# A nanobody against a DUF4240 domain-containing protein

The nanobody in this study covered a patch of a DUF4240 domain-containing protein from Pseudomonadota where a β-strand lay beside a helix. The strand offered backbone groups for hydrogen bonding, both elements contributed hydrophobic side chains, and acidic residues bordered the site.

Target sequence: MAWTVFEYLYRDADNHKAFGKVALEGVGADADWSAALKKLDEELYFVAEQVGLPPLYDRLYRWSENAPTDSDHYWHEFIAISVLDESILPTDISPVGTTEAFLDRLMGVGSWNIRPS

Starting nanobody: QVQLQESGGGLVQAGGSLRLSCAASGRTDGIPYMGWYRQAPGKEREFVATIIYNGSTNYADSVKGRFTISRDNAKNTVYLQMNSLKPEDTAVYYCAASTRYVARGSYLDEDDVTFWGQGTQVTVSS

The two are predicted to dock like this:
């Protein structure tokens, strides 16, 4: 069994960062990844909820009552994609579905809603 | 499987220029990460430049404005044009490739590089 590891981050207005890694079951074709990654805003930014990924900003705002605020953005940043050939995932990587489903969601984004509901 | 072969190294005087080439063979269509790293005597191998799947480039601060990476997809070849060379640029230069996708403005640590060339010596005399 092979996993695709997708790494991303959230950066708040003060440059505090939360990092995330998720596992997607299976390996996508290189052509599909190249096309899907071009859907990212400036080939870097995305809204995690719109692609079925957990938002990371909750990890930064444990001291505040609400996060993000109207002055914060919801942009997450793509870091890297790699293949993990091991059946056992490291404890810091959570499975979130299949690579195929993720690629379908990403390719299906029409516009990025920087204030998702 | 990807095989990388560097060429273009040599001896050059400070202020001079060299152009390195790296020819890729094997399964080369769609390689998402190609780049150059270098290792000076007694030092660890360090990042120099990369070009990724979307054509974006990234450079180490020490070479910005002097080095240019480019890629010819039809020839599966990546180039490093090195201008205004300094004695500090003396090193073995390694072509690198990976099947990992990385975001623009980033680069891989050497342990995460999948394929390496054998290296080509660049020596800059004062």
């Amino acid at each position: 069994m092979a996993w695709t590891v997708f790494e991303y981050l959230y950066r708040d207005a003060d440059n505090h960062k939360a990092f995330g890694k998720v596992a997607l079951e299976g390996v996508g074709a290189d052509a599909d990844w190249s096309a899907a990654l071009k859907k990212l805003d400036e080939e870097l930014y995305f809204v995690a909820e719109q692609v079925g990924l957990p938002p990371l900003y909750d990890r930064l705002y444990r001291w505040s009552e609400n996060a993000p605020t109207d002055s914060d953005h919801y942009w997450h940043e793509f870091i890297a994609i790699s293949v993990l050939d091991e059946s056992i995932l490291p404890t810091d990587i959570s499975p979130v579905g299949t690579t195929e489903a993720f690629l379908d969601r990403l390719m299906g984004v029409g516009s990025w809603n920087i204030r998702p509901s | 499987q990807v095989q990388l072969q560097e060429s273009g190294g040599g001896l050059v005087q400070a202020g001079g220029s060299l152009r390195l080439s790296c020819a890729a063979s094997g399964r080369t269509d769609g390689i998402p990460y190609m780049g150059w790293y270098r290792q000076a005597p007694g030092k660890e191998r360090e990042f120099v430049a990369t070009i990724i799947y979307n054509g974006s480039t990234n450079y180490a601060d020490s070479v910005k404005g002097r080095f240019t990476i480019s890629r010819d997809n039809a020839k599966n070849t990546v180039y490093l044009q090195m201008n205004s060379l300094k004695p500090e640029d003396t090193a073995v230069y390694y072509c690198a490739a990976s099947t990992r996708y990385v975001a623009r403005g980033s680069y891989l640590d050497e342990d995460d590089v999948t394929f390496w060339g054998q290296g080509t010596q660049v020596t800059v005399s004062s």

Residues are numbered sequentially along each chain, not by an antibody scheme. Every structure and every effect on binding came from a predictive model and its assessment of the interface, not from measurement.

At the start, the binder's CDR3 loop made most of the contacts, with Y101 and A103 pairing through their backbones with target I81 and I79. Binder R27 and R104 formed salt bridges with target D30 and E42, respectively. Each design was made from the best one so far, the incumbent, and compared with it.

## Design 1: R to S at position 100, A to W at position 103

Together, these CDR3 mutations were predicted to weaken binding greatly. Binder R100 had rested on target A80 and S82, and A103 on target F78 and I79, but the variant could not be placed reliably. Either the shortened side chain or the bulky indole could have been responsible.

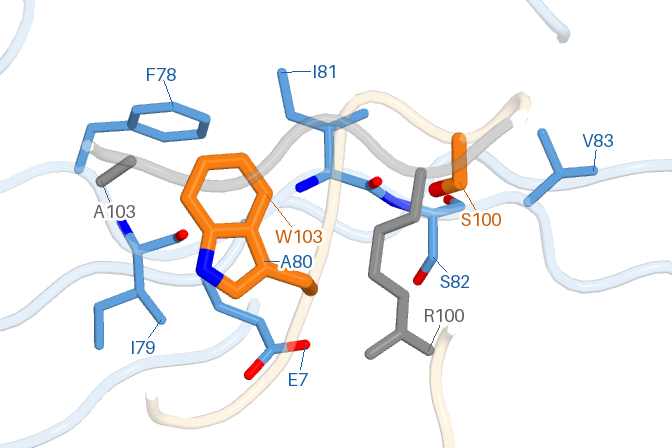
R to S at 100 and A to W at 103 are overlaid on the earlier pose near target F78 to V83, with old side chains gray, new ones orange and target residues blue. These views use one predicted model apiece and draw its polar contacts as dashes; the text follows the consensus of the predictions, so the two can differ.

## Design 2: R to F at position 100

Phenylalanine alone was predicted to weaken binding sharply. No dependable pose remained, suggesting that a rigid, uncharged ring could not replace the flexible arginine lying across target A80 and S82.

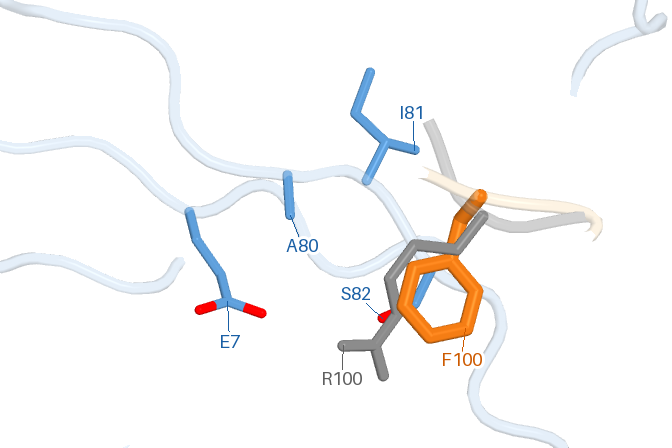
R to F at 100 is overlaid on the earlier pose beside target E7, A80 and S82.

## Design 3: Y to N at position 101

Much weaker binding was predicted for this mutation. The tyrosine had contacted target D30, W33, L37 and I81 and hydrogen-bonded to the D30 backbone. Small, polar asparagine probably could not fill this largely hydrophobic space, and the binder's placement became uncertain.

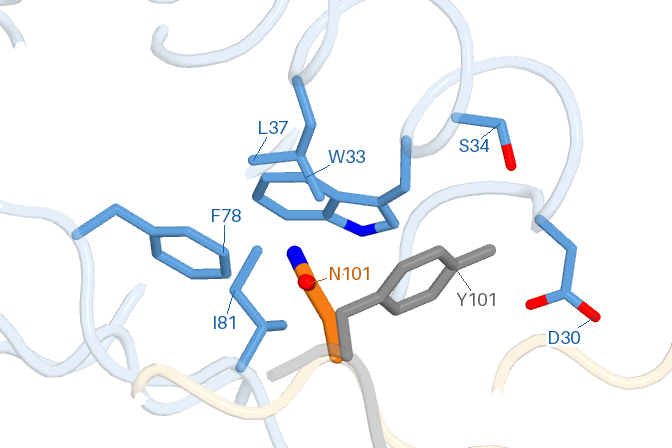
Y to N at 101 is set on the earlier pose among target D30, W33, L37 and I81.

## Design 4: Y to R at position 53, V to L at position 102

This pair was predicted to weaken binding severely. Binder Y53, in CDR2, had leaned on target L37, while V102 had only grazed target F78 to A80. A charge beside leucine may have been unfavorable, but the variant had no credible pose and neither mutation was tested alone.

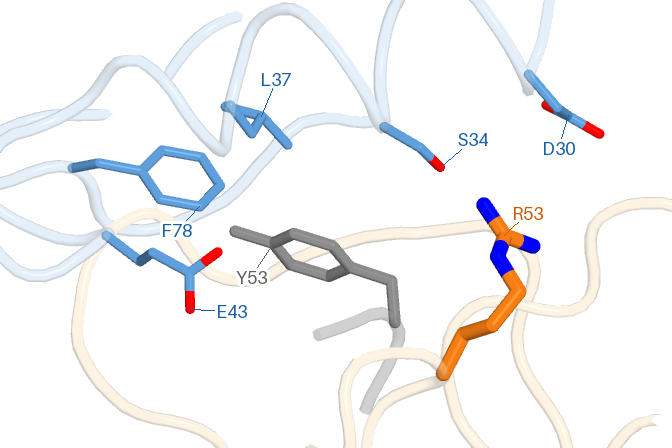
Y to R at 53 is overlaid on the earlier pose near target S34, L37 and E43.

## Design 5: A to V at position 103

Valine was predicted to weaken binding greatly. Alanine had fitted against target F78 and I79 while pairing with the I79 backbone. The complex was no longer well defined, perhaps because a branch so near the main chain obstructed that pairing.

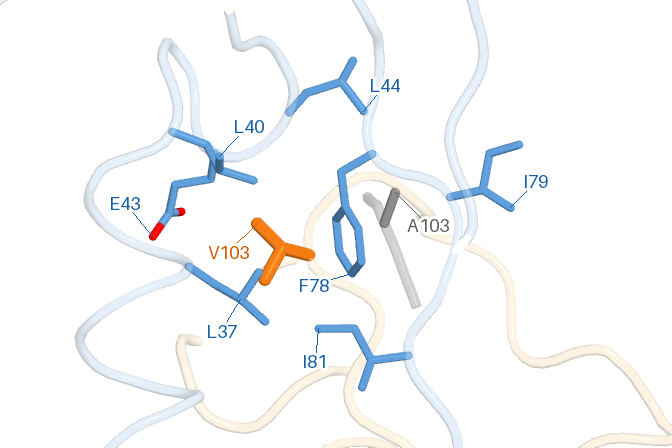
A to V at 103 is set on the earlier pose near target L44, F78 and I79.

## Design 6: A to M at position 103

With methionine, predicted binding was again far weaker. Although unbranched and flexible, it gave no reliable pose either, suggesting that size itself mattered beside target F78 and I79.

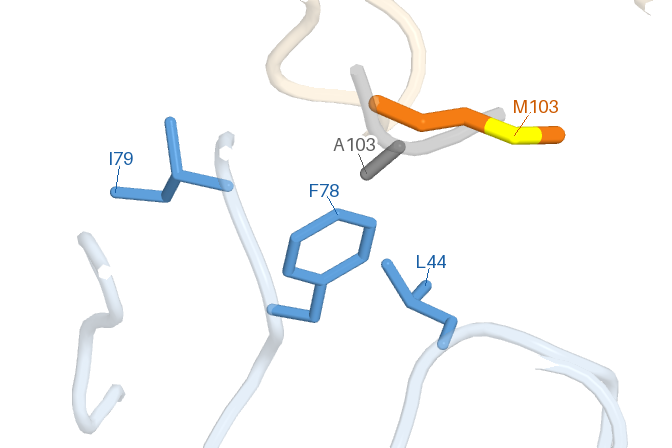
A to M at 103 is overlaid on the earlier pose beside target L44, F78 and I79.

## Design 7: R to N at position 27, R to I at position 100

Replacing both arginines was predicted to weaken binding sharply. The mutations removed the charge that had paired with target D30 and the long side chain over target A80 and S82. The binder could not be positioned with confidence, and the starting design remained the incumbent.

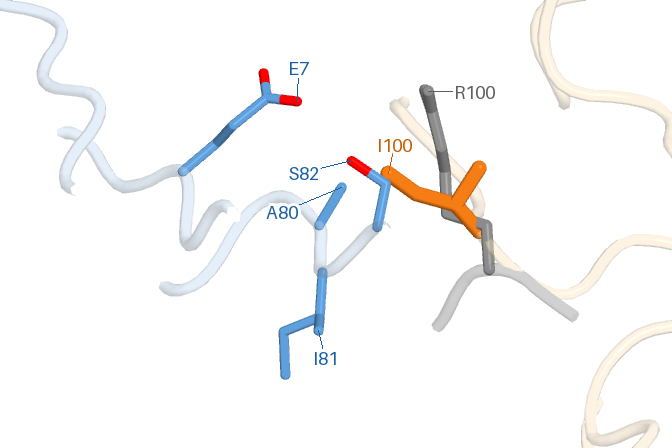
R to I at 100 is set on the earlier pose near target E7, A80 and S82.

## Design 8: P to F at position 32

This CDR1 mutation was predicted to strengthen binding greatly, and the design became the incumbent. Proline had made no lasting contact, whereas phenylalanine lay against target W33 and I81, plausibly burying hydrophobic surface between helix and strand.

The pose also shifted. Binder T99 gained packing and a backbone hydrogen bond with target V83, and binder R71 formed a salt bridge with target D30. In exchange, binder N54 let go of target E43, and Y101 lost its hydrogen bond to target D30.

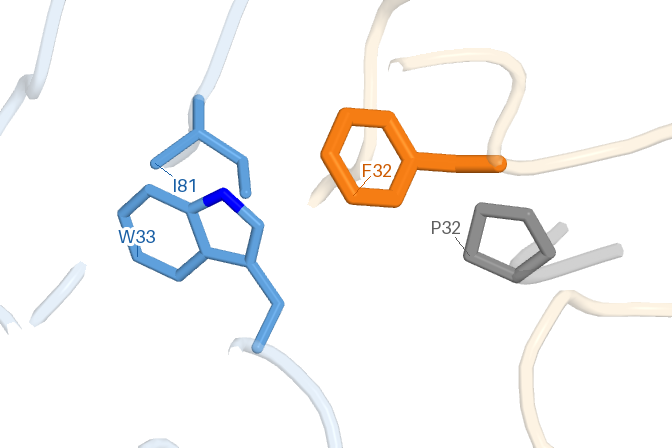
P to F at 32 is shown with target W33 and I81.

## Design 9: A to S at position 103, R to S at position 104

The two serines were predicted to weaken binding. Binder S103 kept the backbone pairing and added hydrogen bonds to the main chain of target F78 and I79, but no longer packed against I79. S104 lost arginine's salt bridge and hydrogen bond to target E42, along with its contact with L44. These losses apparently outweighed the new bonds, though each mutation's share was unresolved.

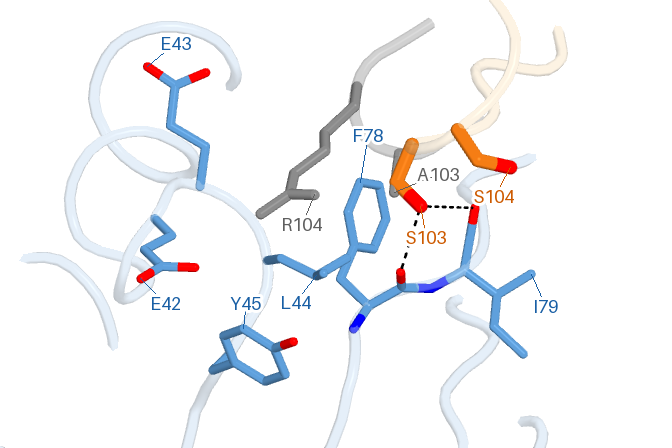
A to S at 103 and R to S at 104 appear with target E42, L44, F78 and I79.

## Design 10: R to K at position 100, Y to T at position 101

Binding was predicted to weaken greatly with this pair. In the incumbent, R100 formed a salt bridge with target E7 and a hydrogen bond with S82, while Y101 lay against target L37, F78 and I81. The variant had no trustworthy pose. Lysine kept the charge without arginine's hydrogen-bonding geometry, and threonine lacked the ring, so either could have contributed.

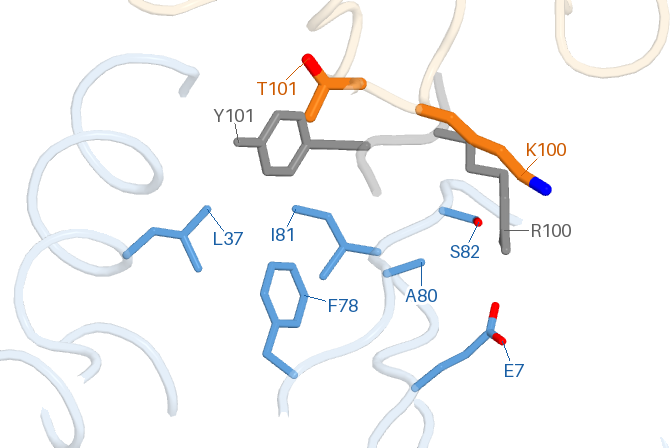
R to K at 100 and Y to T at 101 are overlaid on the earlier pose near target E7, L37, I81 and S82.

## Design 11: I to T at position 52

Predicted binding was essentially unchanged, and the incumbent stayed. Neither residue made a persistent contact with the target, which probably explained the tolerance.

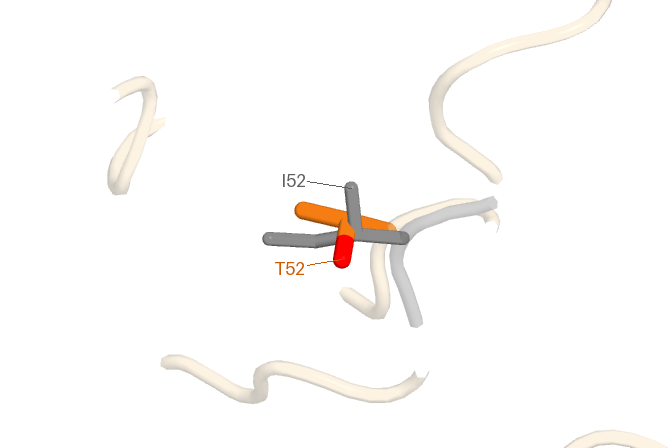
I to T at 52 is shown with no target residue near enough to draw.

## Design 12: R to Q at position 100, V to A at position 102

These mutations were predicted to weaken binding severely. Neutral glutamine could not preserve the salt bridge with target E7, and no reliable pose emerged. Binder V102 had only brushed target I79 and A80, but a role in shaping the loop could not be excluded.

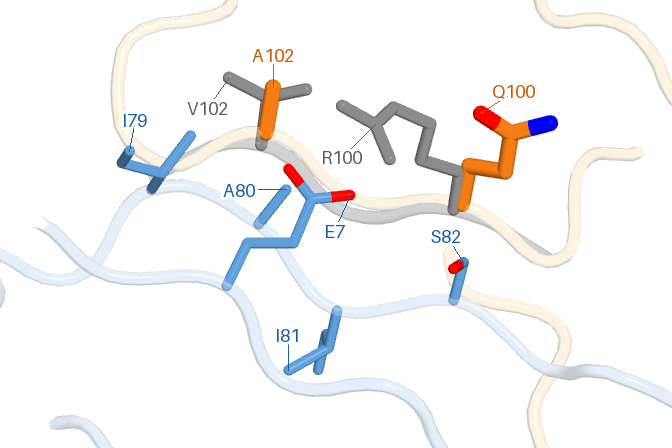
R to Q at 100 and V to A at 102 appear with target E7, I79, A80 and S82.

## Design 13: A to M at position 103, with F32 present

In this background, methionine was predicted to weaken binding, and it was not kept. This time the pose held, with alanine's contacts preserved and one added to target L44. The contacts did not explain the decline, although crowding would fit the earlier results with larger residues.

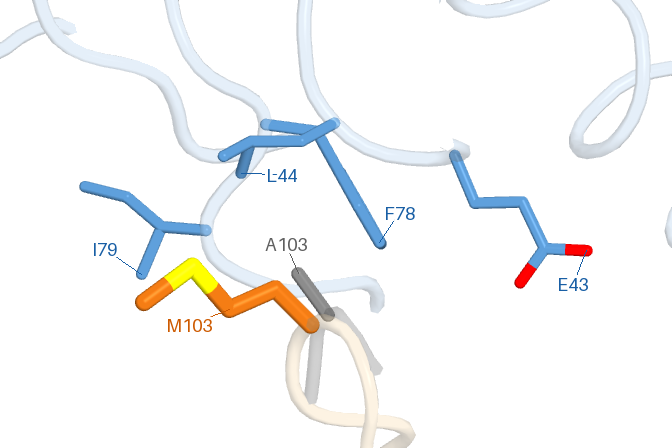
A to M at 103 is shown with target L44, F78 and I79.

## Design 14: I to V at position 31, N to S at position 54

The pair was predicted to strengthen binding, and both mutations were carried forward. Before and after, position 31 only skimmed target D30, and position 54 target S34. Elsewhere, binder F32 gained contact with target D30, and binder Y53 with target A31. Yet target D30 lost its salt bridge to binder R71 and came near the like charge of binder D29, so the contacts offered no clear explanation.

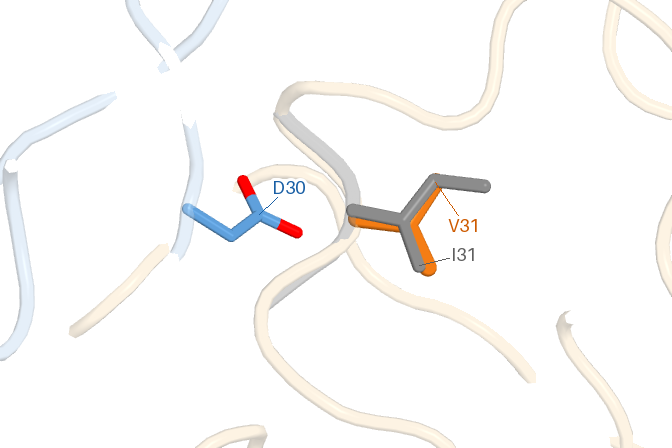
I to V at 31 is shown beside target D30.

## Design 15: Y to M at position 53

Stronger binding was predicted for this design, which became the incumbent. Tyrosine had lain on target D30, A31 and S34, and methionine exchanged the A31 contact for one with W33. Its flexible, nonpolar chain may have fitted better against the indole that binder F32 also touched. Binder D29 additionally reached target G28.

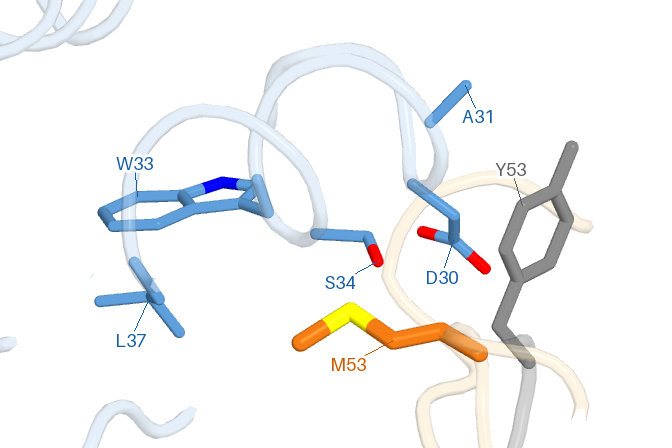
Y to M at 53 appears with target D30, A31, W33 and S34.

## Design 16: T to R at position 28

Arginine left predicted binding about the same and was not retained. Like threonine, it made only glancing contact with target D30. Binder D29 gained packing against target A29 and a hydrogen bond to the target's D30 backbone, without evident benefit.

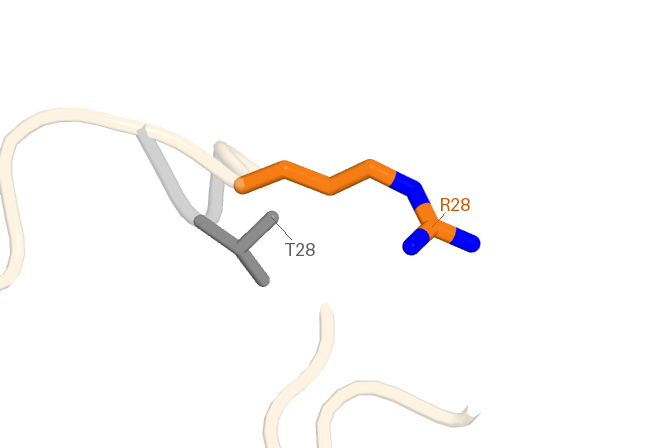
T to R at 28 is shown with no target residue close enough to include.

## The resulting nanobody

Design 15 was the best overall, with far stronger predicted binding than the start. It carried I to V at position 31, P to F at position 32, Y to M at position 53 and N to S at position 54.

Final nanobody: QVQLQESGGGLVQAGGSLRLSCAASGRTDGVFYMGWYRQAPGKEREFVATIIMSGSTNYADSVKGRFTISRDNAKNTVYLQMNSLKPEDTAVYYCAASTRYVARGSYLDEDDVTFWGQGTQVTVSS

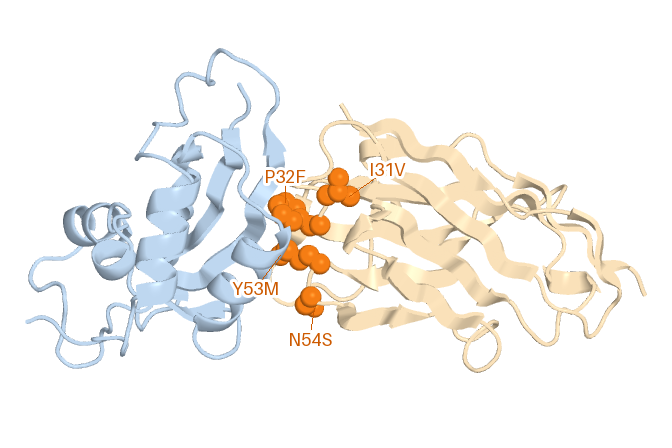
The whole final complex is shown with the target pale blue, the binder pale orange and side chains that differ from the start as orange spheres.

## What the target favored

The predictions favored a CDR3 paired with the target strand, the backbones of binder T99, Y101 and A103 bonding to target V83, I81 and I79. Along it, they favored arginine at 100 for target E7 and S82, tyrosine at 101 for target L37, F78 and I81, and a small alanine at 103. Arginine at 104 complemented target E42, though it was never varied alone.

Beside the loop, they favored hydrophobic cover for target W33, supplied by an aromatic ring at binder position 32 and methionine at 53. The mutations at peripheral positions 28 and 52 made little difference. The changes to avoid were replacing R100, exchanging Y101 for a small polar residue and enlarging A103, since every design containing one of them was predicted to bind more weakly.